# Fitting a minibinder to a maleylpyruvate isomerase domain protein

The target was a mycothiol-dependent maleylpyruvate isomerase metal-binding domain-containing protein, or possibly one domain of it: MSQMGSLVTAATAETRRAVEPALDRDWDVAAGELDWSCRATAAHIADDLFSYASQVVAHPAAGYLPIEAVIEPGASPEALLQSVVMCGELLRLAVAAGSPDVRAWHPYGVSDPDGFAAMGIVEVLVHTYDITRGLALDWAPPAALCAPVLARLFPDAPAGDPSAALLWCTGRIALPDRPRLQQWRWDSSVAPS

The starting design was a helical minibinder of 63 residues: MDEELEEVVREFAREIGLFEEYDVLRAFRRYRRLRGYEKTAEEFIEGFLEAEDEDDILHLLFT

Co-folded model of the target and the binder:
């Protein structure tokens, strides 16, 4: 049973919980410092989760499959969140069914089912941070969800609070002794035995 | 109209030869969904031309 896959469900549930107080706010405001809206950012999360599920299931040698999850532009925040949760469940199910020997293309390194689950969790948590900044909510990604994805994807992650470490690794904040990153990426590759 | 815009992006992808043609097209579609459907192929391509290396391009496309 994949532990990382189960954490996808926890991450999307946390997104829904985090933004629940703001469902009636203007989701067309910018998501934090992003150049696009909270509405568009939520739709982007769903498409990422869908795409990672499709990579795990089909495991193409190069590139993404020519299929995308597109949310209707007028979808309500409630429908957007339901779509994020649903696409997260597609990824969880794909990871649960996948052999740990599956390898599938990702631009930051050919990865395994747990790697795609971890990347999905990062997309969910970090863009939830962006959305909560845009909606004026006081939220940070839960440390218990951040720690496993840091271990899997960020070999140079700073020690200390996993929530702060993930936000630093993804260019969202500075730390006391570390300036904010201008460029960042994860390493999705599978470590040698 | 969208076919014409997408063909410009496909031709660009072929010319640079760094990524599969569909991956660049997918990025363009996502760019327009995020930034607005009024965005042109030339505006998207400018982002590629401003990147300093492959990792910058992947970051633009991925995030």
């Amino acid at each position: 049973m994949s532990q990382m896959g189960s954490l996808v469900t926890a991450a999307t549930a946390e997104t829904r919980r985090a933004v629940e107080p703001a469902l009636d706010r203007d989701w067309d405001v910018a998501a934090g410092e992003l150049d696009w809206s909270c509405r568009a950012t939520a739709a982007h999360i769903a498409d990422d989760l869908f795409s990672y599920a499709s990579q795990v299931v089909a495991h193409p040698a190069a590139g993404y499959l020519p299929i995308e999850a597109v949310i209707e532009p007028g979808a309500s925040p409630e429908a957007l969140l339901q779509s994020v949760v649903m696409c997260g469940e597609l990824l969880r199910l794909a990871v649960a069914a996948g052999s740990p020997d599956v390898r599938a293309w990702h631009p930051y390194g050919v990865s395994d089912p747990d790697g795609f689950a971890a990347m999905g969790i990062v997309e969910v948590l970090v863009h939830t941070y962006d959305i909560t900044r845009g909606l004026a909510l006081d939220w940070a990604p839960p440390a218990a969800l951040c720690a496993p994805v840091l271990a899997r994807l960020f070999p140079d992650a700073p020690a200390g609070d996993p929530s702060a470490a993930l936000l630093w690794c993804t260019g969202r904040i500075a730390l006391p002794d570390r300036p904010r990153l201008q460029q960042w990426r994860w390493d999705s590759s599978v470590a040698p035995s | 109209m969208d076919e014409e815009l997408e063909e410009v992006v496909r031709e660009f992808a072929r010319e640079i030869g760094l990524f599969e043609e569909y991956d660049v097209l997918r990025a363009f579609r996502r760019y327009r969904r995020l930034r607005g459907y009024e965005k042109t192929a030339e505006e998207f391509i400018e982002g590629f031309l401003e990147a300093e290396d492959e990792d910058d391009i992947l970051h633009l496309l991925f995030t």

The site combined helices and loops. Binder helix 2 pointed a row of arginines at the target's acidic D47, D48 and E68, with the target's Y64 loop at one end and its W36 at the other. Binder helix 4 faced the target loops carrying Y108 and Q183 through W186.

Every structure and outcome here came from computer prediction, and none was confirmed by experiment. Each mutant carried swaps in the binder and was compared with the parent, the best design up to that point.

## The target's Y64 loop and the binder's tail

The first mutant combined Y22R and D56E. Binder Y22 had rested against target L65 and P66 and hydrogen-bonded to target E68, while binder D56 had hydrogen-bonded to target Q183. The pair seemed not to matter for predicted binding, and the parent stayed.

Binder R22 bonded to the backbone of target Y64, and the longer E56 still reached target Q183. Elsewhere, binder R26 lost its hydrogen bond to target S51, and binder R33 its salt bridge to target D47. The gains and losses may have cancelled out.

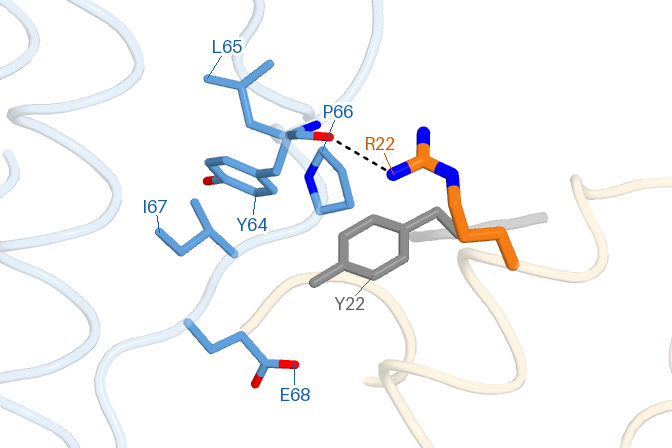
Y22R beside target Y64, L65, P66, I67 and E68, with the old side chain in gray, the new one in orange and target residues in blue. Here and below, any dashes link polar atoms that lie close in one sampled model; the text follows the consensus of the predictions, so the two can differ.

Next came D23L and T63I. Binder D23 had sat against target G63 and bonded to the backbone of target Y64, while T63, the binder's last residue, had only grazed target H44. The verdict was a predicted gain, and this mutant became the parent.

The new L23 lay against target G63 and Y64, and the new I63 against target W36, although binder Y22 lost its bond to target E68. Nonpolar side chains plausibly suited these aromatic surfaces, but neither swap could be credited alone.

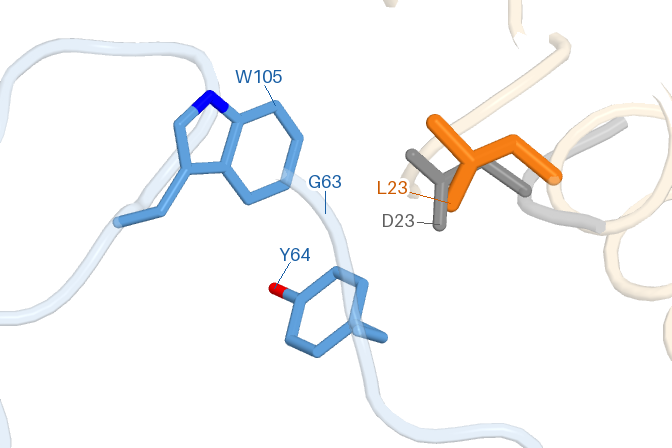
D23L with target G63, Y64 and W105.

D55G, L58Y and I63G changed helix 4 and the tail. In the parent, D55 had formed a salt bridge with target R185, L58 had leaned on target Y108, and I63 had touched target W36. My read of the prediction was a probable loss in affinity, and the swaps were dropped.

Binder Y58 covered target P107 and Y108, and binder H59 reached target W184, but both glycines hardly met the target. Losing the salt bridge was one plausible cost, and glycine may also have loosened helix 4.

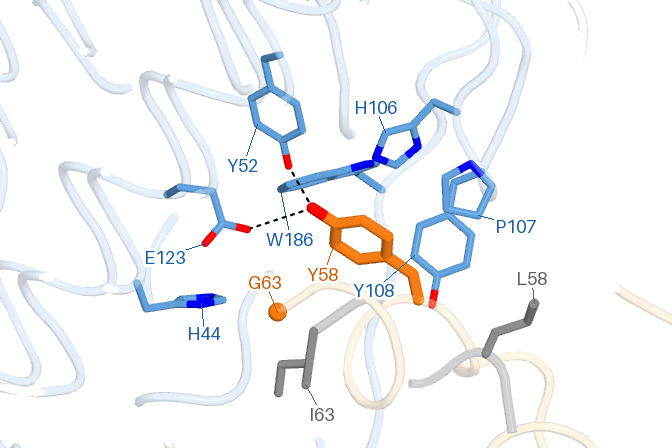
L58Y and I63G among target residues including H44, P107, Y108, E123 and W186.

Another mutant paired Y22R with L58I. In this comparison, binder Y22 had only skimmed target A62, G63 and Y64, and binder L58 had rested on target Y108. As modelled, the pair likely disfavored complex formation, so the parent was kept.

Binder R22 again found the backbone of target Y64, and binder I58 touched target P107 as well as Y108. Binder I63 left target W36, but helix 4 gained contact with target Q183 and W184. These contacts did not clearly explain the decline.

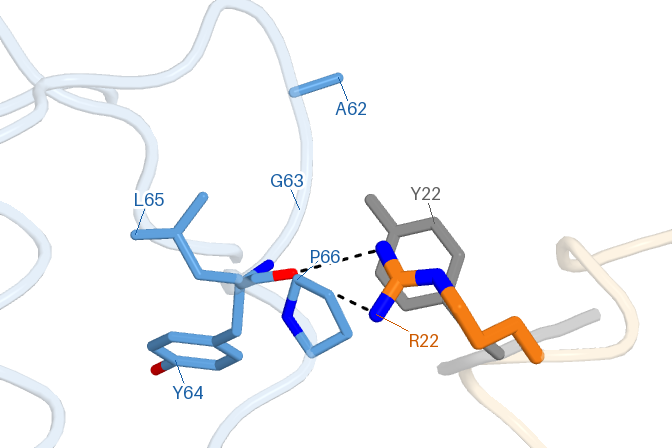
Y22R against the target stretch from A62 to P66.

## The target's Q183 edge and acidic patch

F48Y and D56E were both conservative swaps. Binder F48, in helix 3, had made no lasting contact with the target, and binder D56 had hydrogen-bonded to target Q183. Together they seemed to help predicted binding, and both entered the parent.

Binder Y48 stayed off the interface, binder E56 merely brushed target Q183, and binder R26 picked up contact with target E68. Little here accounted for the gain. An effect on the binder's own fold was possible.

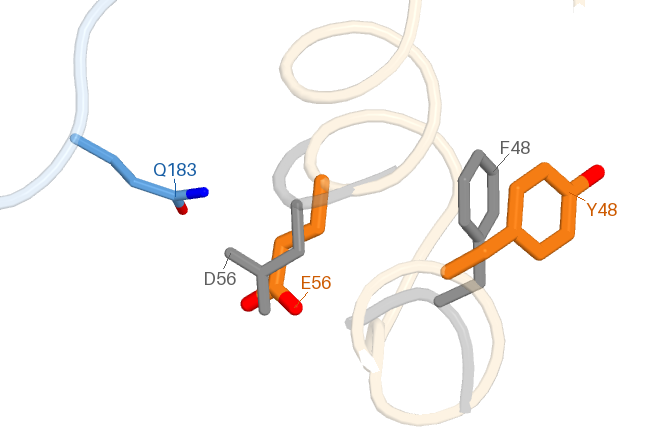
D56E and F48Y, shown with target Q183.

Y22R and L58I were then tried on this new parent, where Y22 had lain against target L65 and P66 and bonded to the backbone of target I67. Binder L58 had still been on target Y108. The computed verdict was a loss, and neither swap was kept.

The new side chains made the same contacts as before. This time binder L23 slipped off target Y64, and salt bridges disappeared between binder R29 and target E68 and between binder R33 and target D47. Helix 2 may have been seated less well.

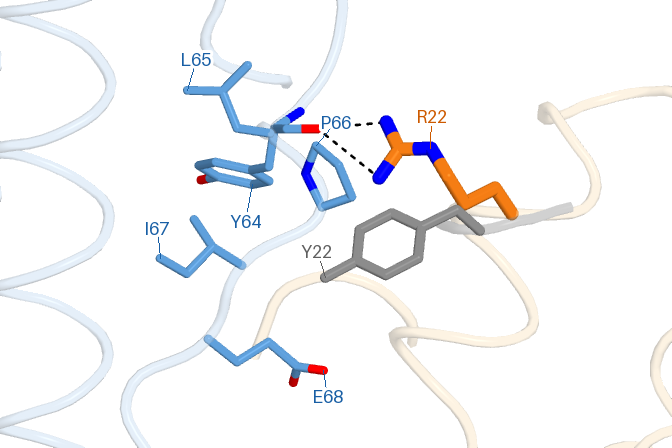
Y22R alongside target Y64 through E68.

The following mutant carried R33Y and the reversion E56D. Binder R33 had bridged target D47 and E68 while resting on target V70, and binder E56 had scarcely reached target Q183. I read the result as a probable large loss in predicted affinity, and the parent stood.

The binder could not be placed reliably, leaving no new contacts to interpret. Tyrosine could not supply a positive charge between the target's carboxylates, which made R33Y the likelier culprit, though it was not tested alone.

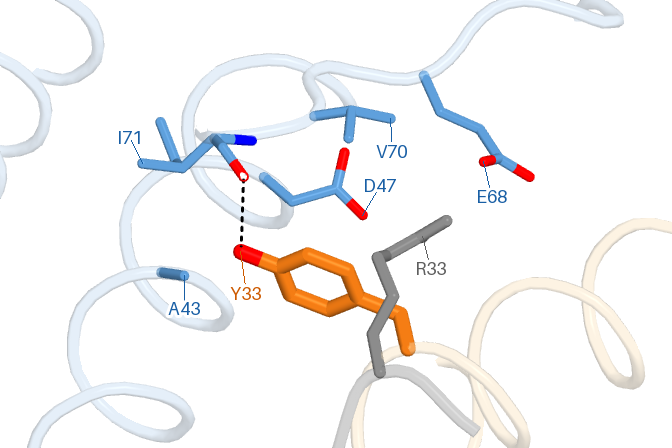
R33Y with target A43, D47, E68, V70 and I71.

Y48F, D55G and E56G came together. Binder Y48 had been away from the interface, binder D55 had paired with target R185, and binder E56 had brushed target Q183. By the prediction, this set likely disfavored complex formation strongly, and it was discarded.

Binder G55 now grazed target W36, suggesting a shifted pose, while the new F48 and G56 held no stable contact. Binder L58 left target Y108, binder F62 left target Y64, and binder I63 moved from target W36 to W186. Adjacent glycines may have destabilized helix 4 while also removing its salt bridge.

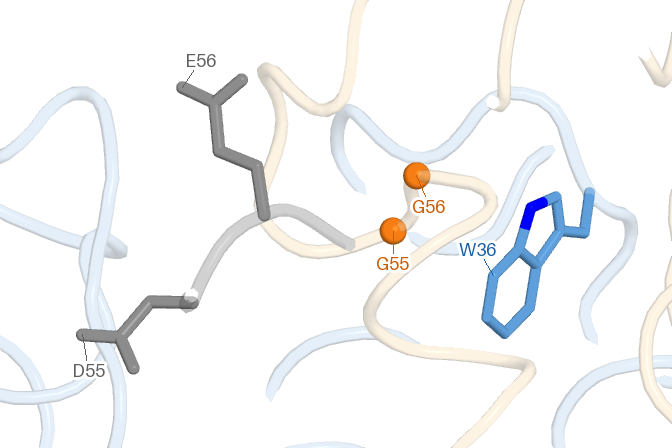
D55G and E56G with target W36, the old binder overlaid on the new pose.

Y22W, E56S and I63Q touched separate parts of the site. Binder Y22 had engaged target L65, P66 and the I67 backbone, binder E56 had lightly met target Q183, and binder I63 had leaned on target W36. The combination seemed to hurt predicted binding badly, and the parent remained.

No trustworthy arrangement of the complex emerged. Tryptophan may have been too bulky for the target loop, or glutamine too polar for the tail, but the causes could not be separated.

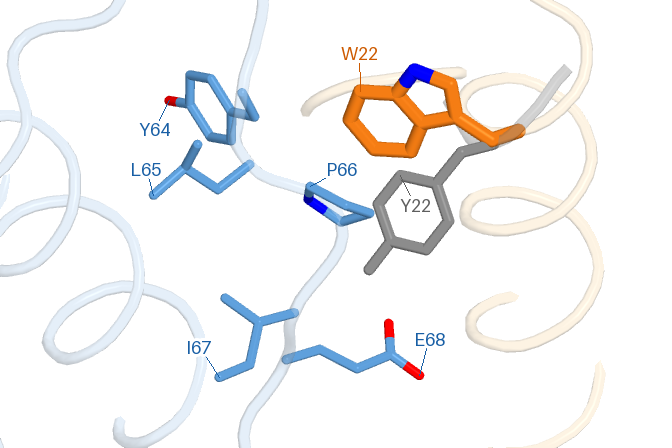
Y22W beside target Y64, L65, P66, I67 and E68.

Y22F and R30K both fell in helix 2. Binder Y22 had lain on target L65 and P66 and bonded to the target's I67 backbone, while binder R30 had bridged target D47 and D48. The verdict was a large predicted loss, and both swaps were rejected.

Binder F22 kept the packing but lost the hydrogen bond. Binder K30 kept the salt bridges and touched target H44. Such modest changes did not explain the size of the drop, although arginine's broad, flat charged group may have fitted the neighboring acids better than lysine's amine.

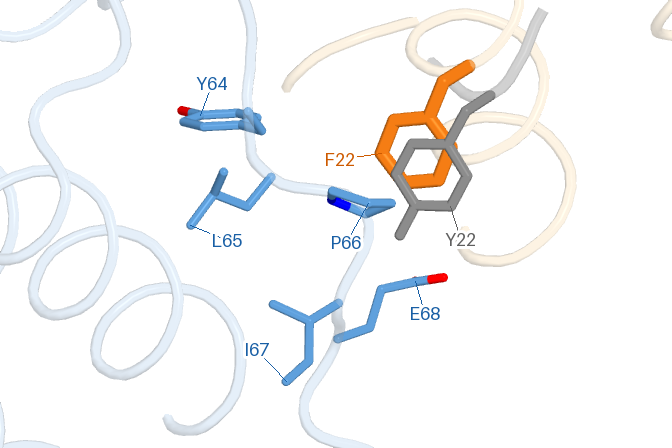
Y22F with the target loop from Y64 to E68.

## The target's Y108 and R185 surface

The next mutant joined L5Q to L58I. Binder L5, in helix 1, had no regular partner on the target, and binder L58 had rested on target Y108. My read was a probable gain in computed affinity, and the mutant became the parent.

Binder Q5 remained off the interface, and binder I58 spanned target P107 and Y108. Nearby, binder D55 settled against target Y108 and R185, hydrogen-bonding to the tyrosine. A snugger helix 4 may have outweighed binder R29 losing target E68 and binder I63 losing target W36. Since L58I had also appeared in losing mutants, it could not simply take the credit.

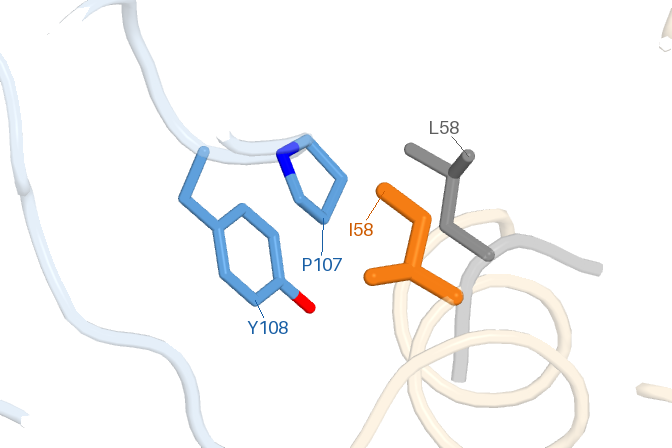
L58I with target P107 and Y108.

L34V and D55Y followed. Binder L34 had nestled against target W36, A40 and H44, while binder D55 had bonded to target Y108 and pressed against it and target R185. The prediction was that the pair likely disfavored complex formation by a wide margin, so the parent was retained.

The shorter V34 no longer reached target H44. The new Y55 turned to target Q183 and the backbone of target W184. Binder F62 gained backbone hydrogen bonds, but binder L23 and R26 lost their packing on the target's Y64 loop. Shrinking one side chain and enlarging another may have tilted the binder.

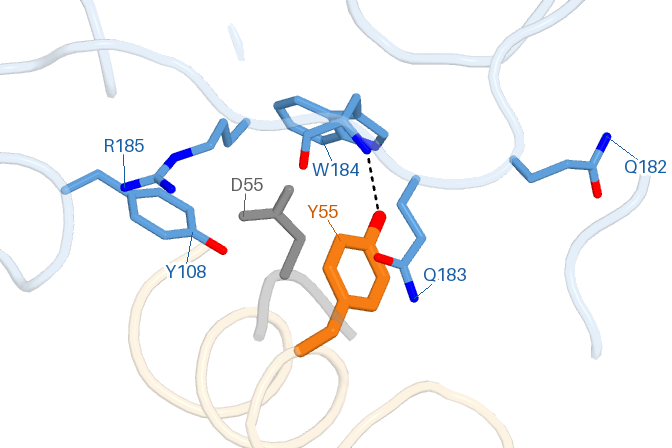
D55Y with target Y108 and Q182 through R185.

## Across binder helices 2 and 4

I16V, Y22R and L25A were tried as a set. Binder I16 and L25 had made no consistent target contact. In this parent, Y22 had bonded to the backbone of target Y64 and rested on target Y64 and P66. The set seemed to help predicted binding, and all three swaps were carried forward.

Binder R22 kept the backbone bond, while V16 and A25 stayed off the interface. Binder R29 regained target E68, binder D55 now bonded to target Y108 through its own backbone, and binder H59 switched its bond from the backbone of target W184 to the side chain. Y22R had not been part of a gain before, so the smaller side chains may have helped helix 2 settle, though no mutant isolated that effect.

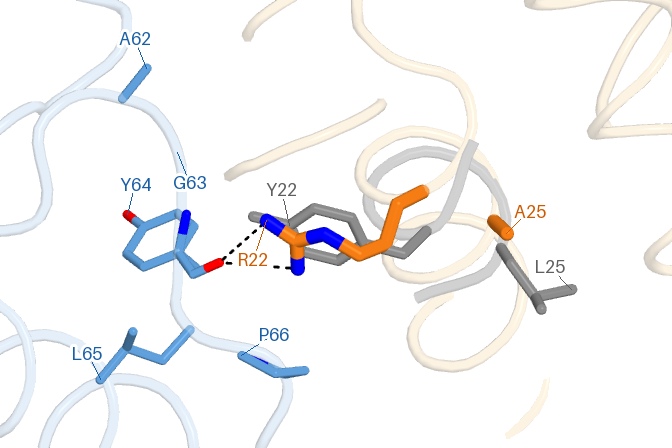
Y22R and L25A with target A62 through P66.

R35V and D55W replaced charged residues with nonpolar ones. Binder R35 had lain against target W36. Binder D55 had packed against target Y108 and R185, with a backbone hydrogen bond to the former and a salt bridge to the latter. The modelled verdict was a loss, leaving the parent in place.

Binder V35 hardly reached target W36. Binder W55 preserved the packing without the polar bonds, while binder I58 lost target P107 and binder H59 lost target W184. Bulk was probably a poor substitute for charge pairing, though either swap could have contributed.

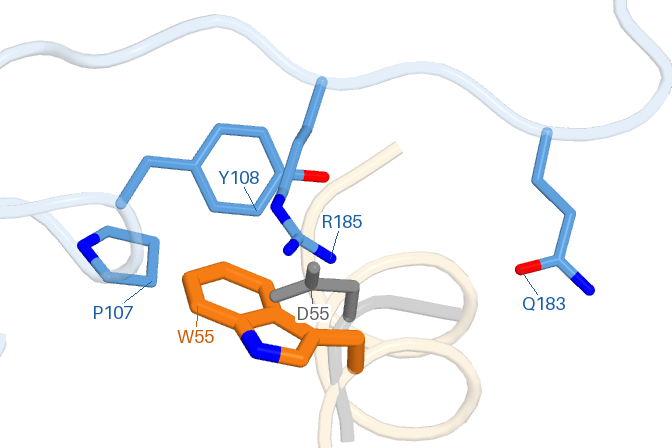
D55W among target P107, Y108, Q183 and R185.

R26W and R30Y put aromatic rings on helix 2. Binder R26 had hydrogen-bonded to target S51 and leaned on target Y64, and binder R30 had bridged target D47 and D48. My read was a probable steep fall in predicted affinity, and the swaps were dropped.

The binder's position was too uncertain to assign contacts. Removing positive charge opposite the acidic patch, while adding rigid bulk, was a plausible cause.

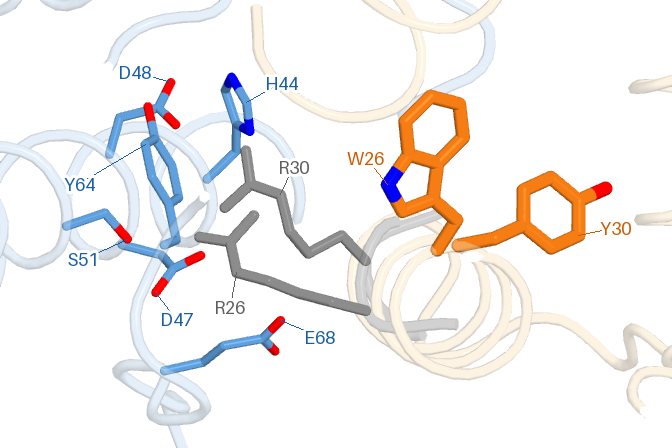
R30Y and R26W with target H44, D47, D48, S51, Y64 and E68.

## The whole interface

The best design was the parent produced by I16V, Y22R and L25A, which also inherited D23L, T63I, F48Y, D56E, L5Q and L58I. It was predicted to bind far better than the start, with a confidently modelled interface.

Its sequence was: MDEEQEEVVREFAREVGLFEERLVARAFRRYRRLRGYEKTAEEFIEGYLEAEDEDEIIHLLFI

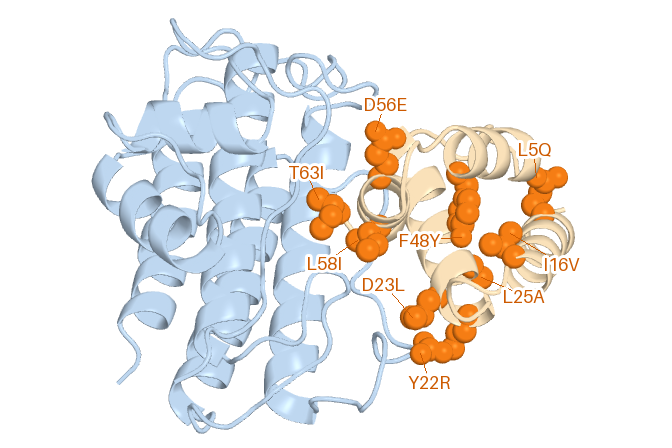
The final complex, with the target in pale blue, the binder in pale orange and side chains that differ from the start as orange spheres.

The predictions favored an arginine-rich face on binder helix 2. Its R29, R30 and R33 paired with the target's acidic D47, D48 and E68, and its R26 met target S51 and Y64. Nonpolar residues flanked that row, with binder L23 on target G63 and binder L34 on target W36, A40 and H44. Binder position 22 accepted a hydrogen-bonding side chain, tyrosine or arginine depending on the surrounding sequence.

On helix 4, the predictions favored a small acid, D55, facing target R185, and an aliphatic residue at position 58 against target Y108. Binder H59, F62 and I63 added packing on the target's aromatic loops.

The changes to avoid, all judged in combination with other swaps, were aromatics at binder positions 26, 30 or 33, lysine at 30, phenylalanine or tryptophan at 22, valine at 34 or 35, and glycine or glutamine at 63. Every mutant that replaced binder D55, whether with glycine or a large ring, was also predicted to bind less well.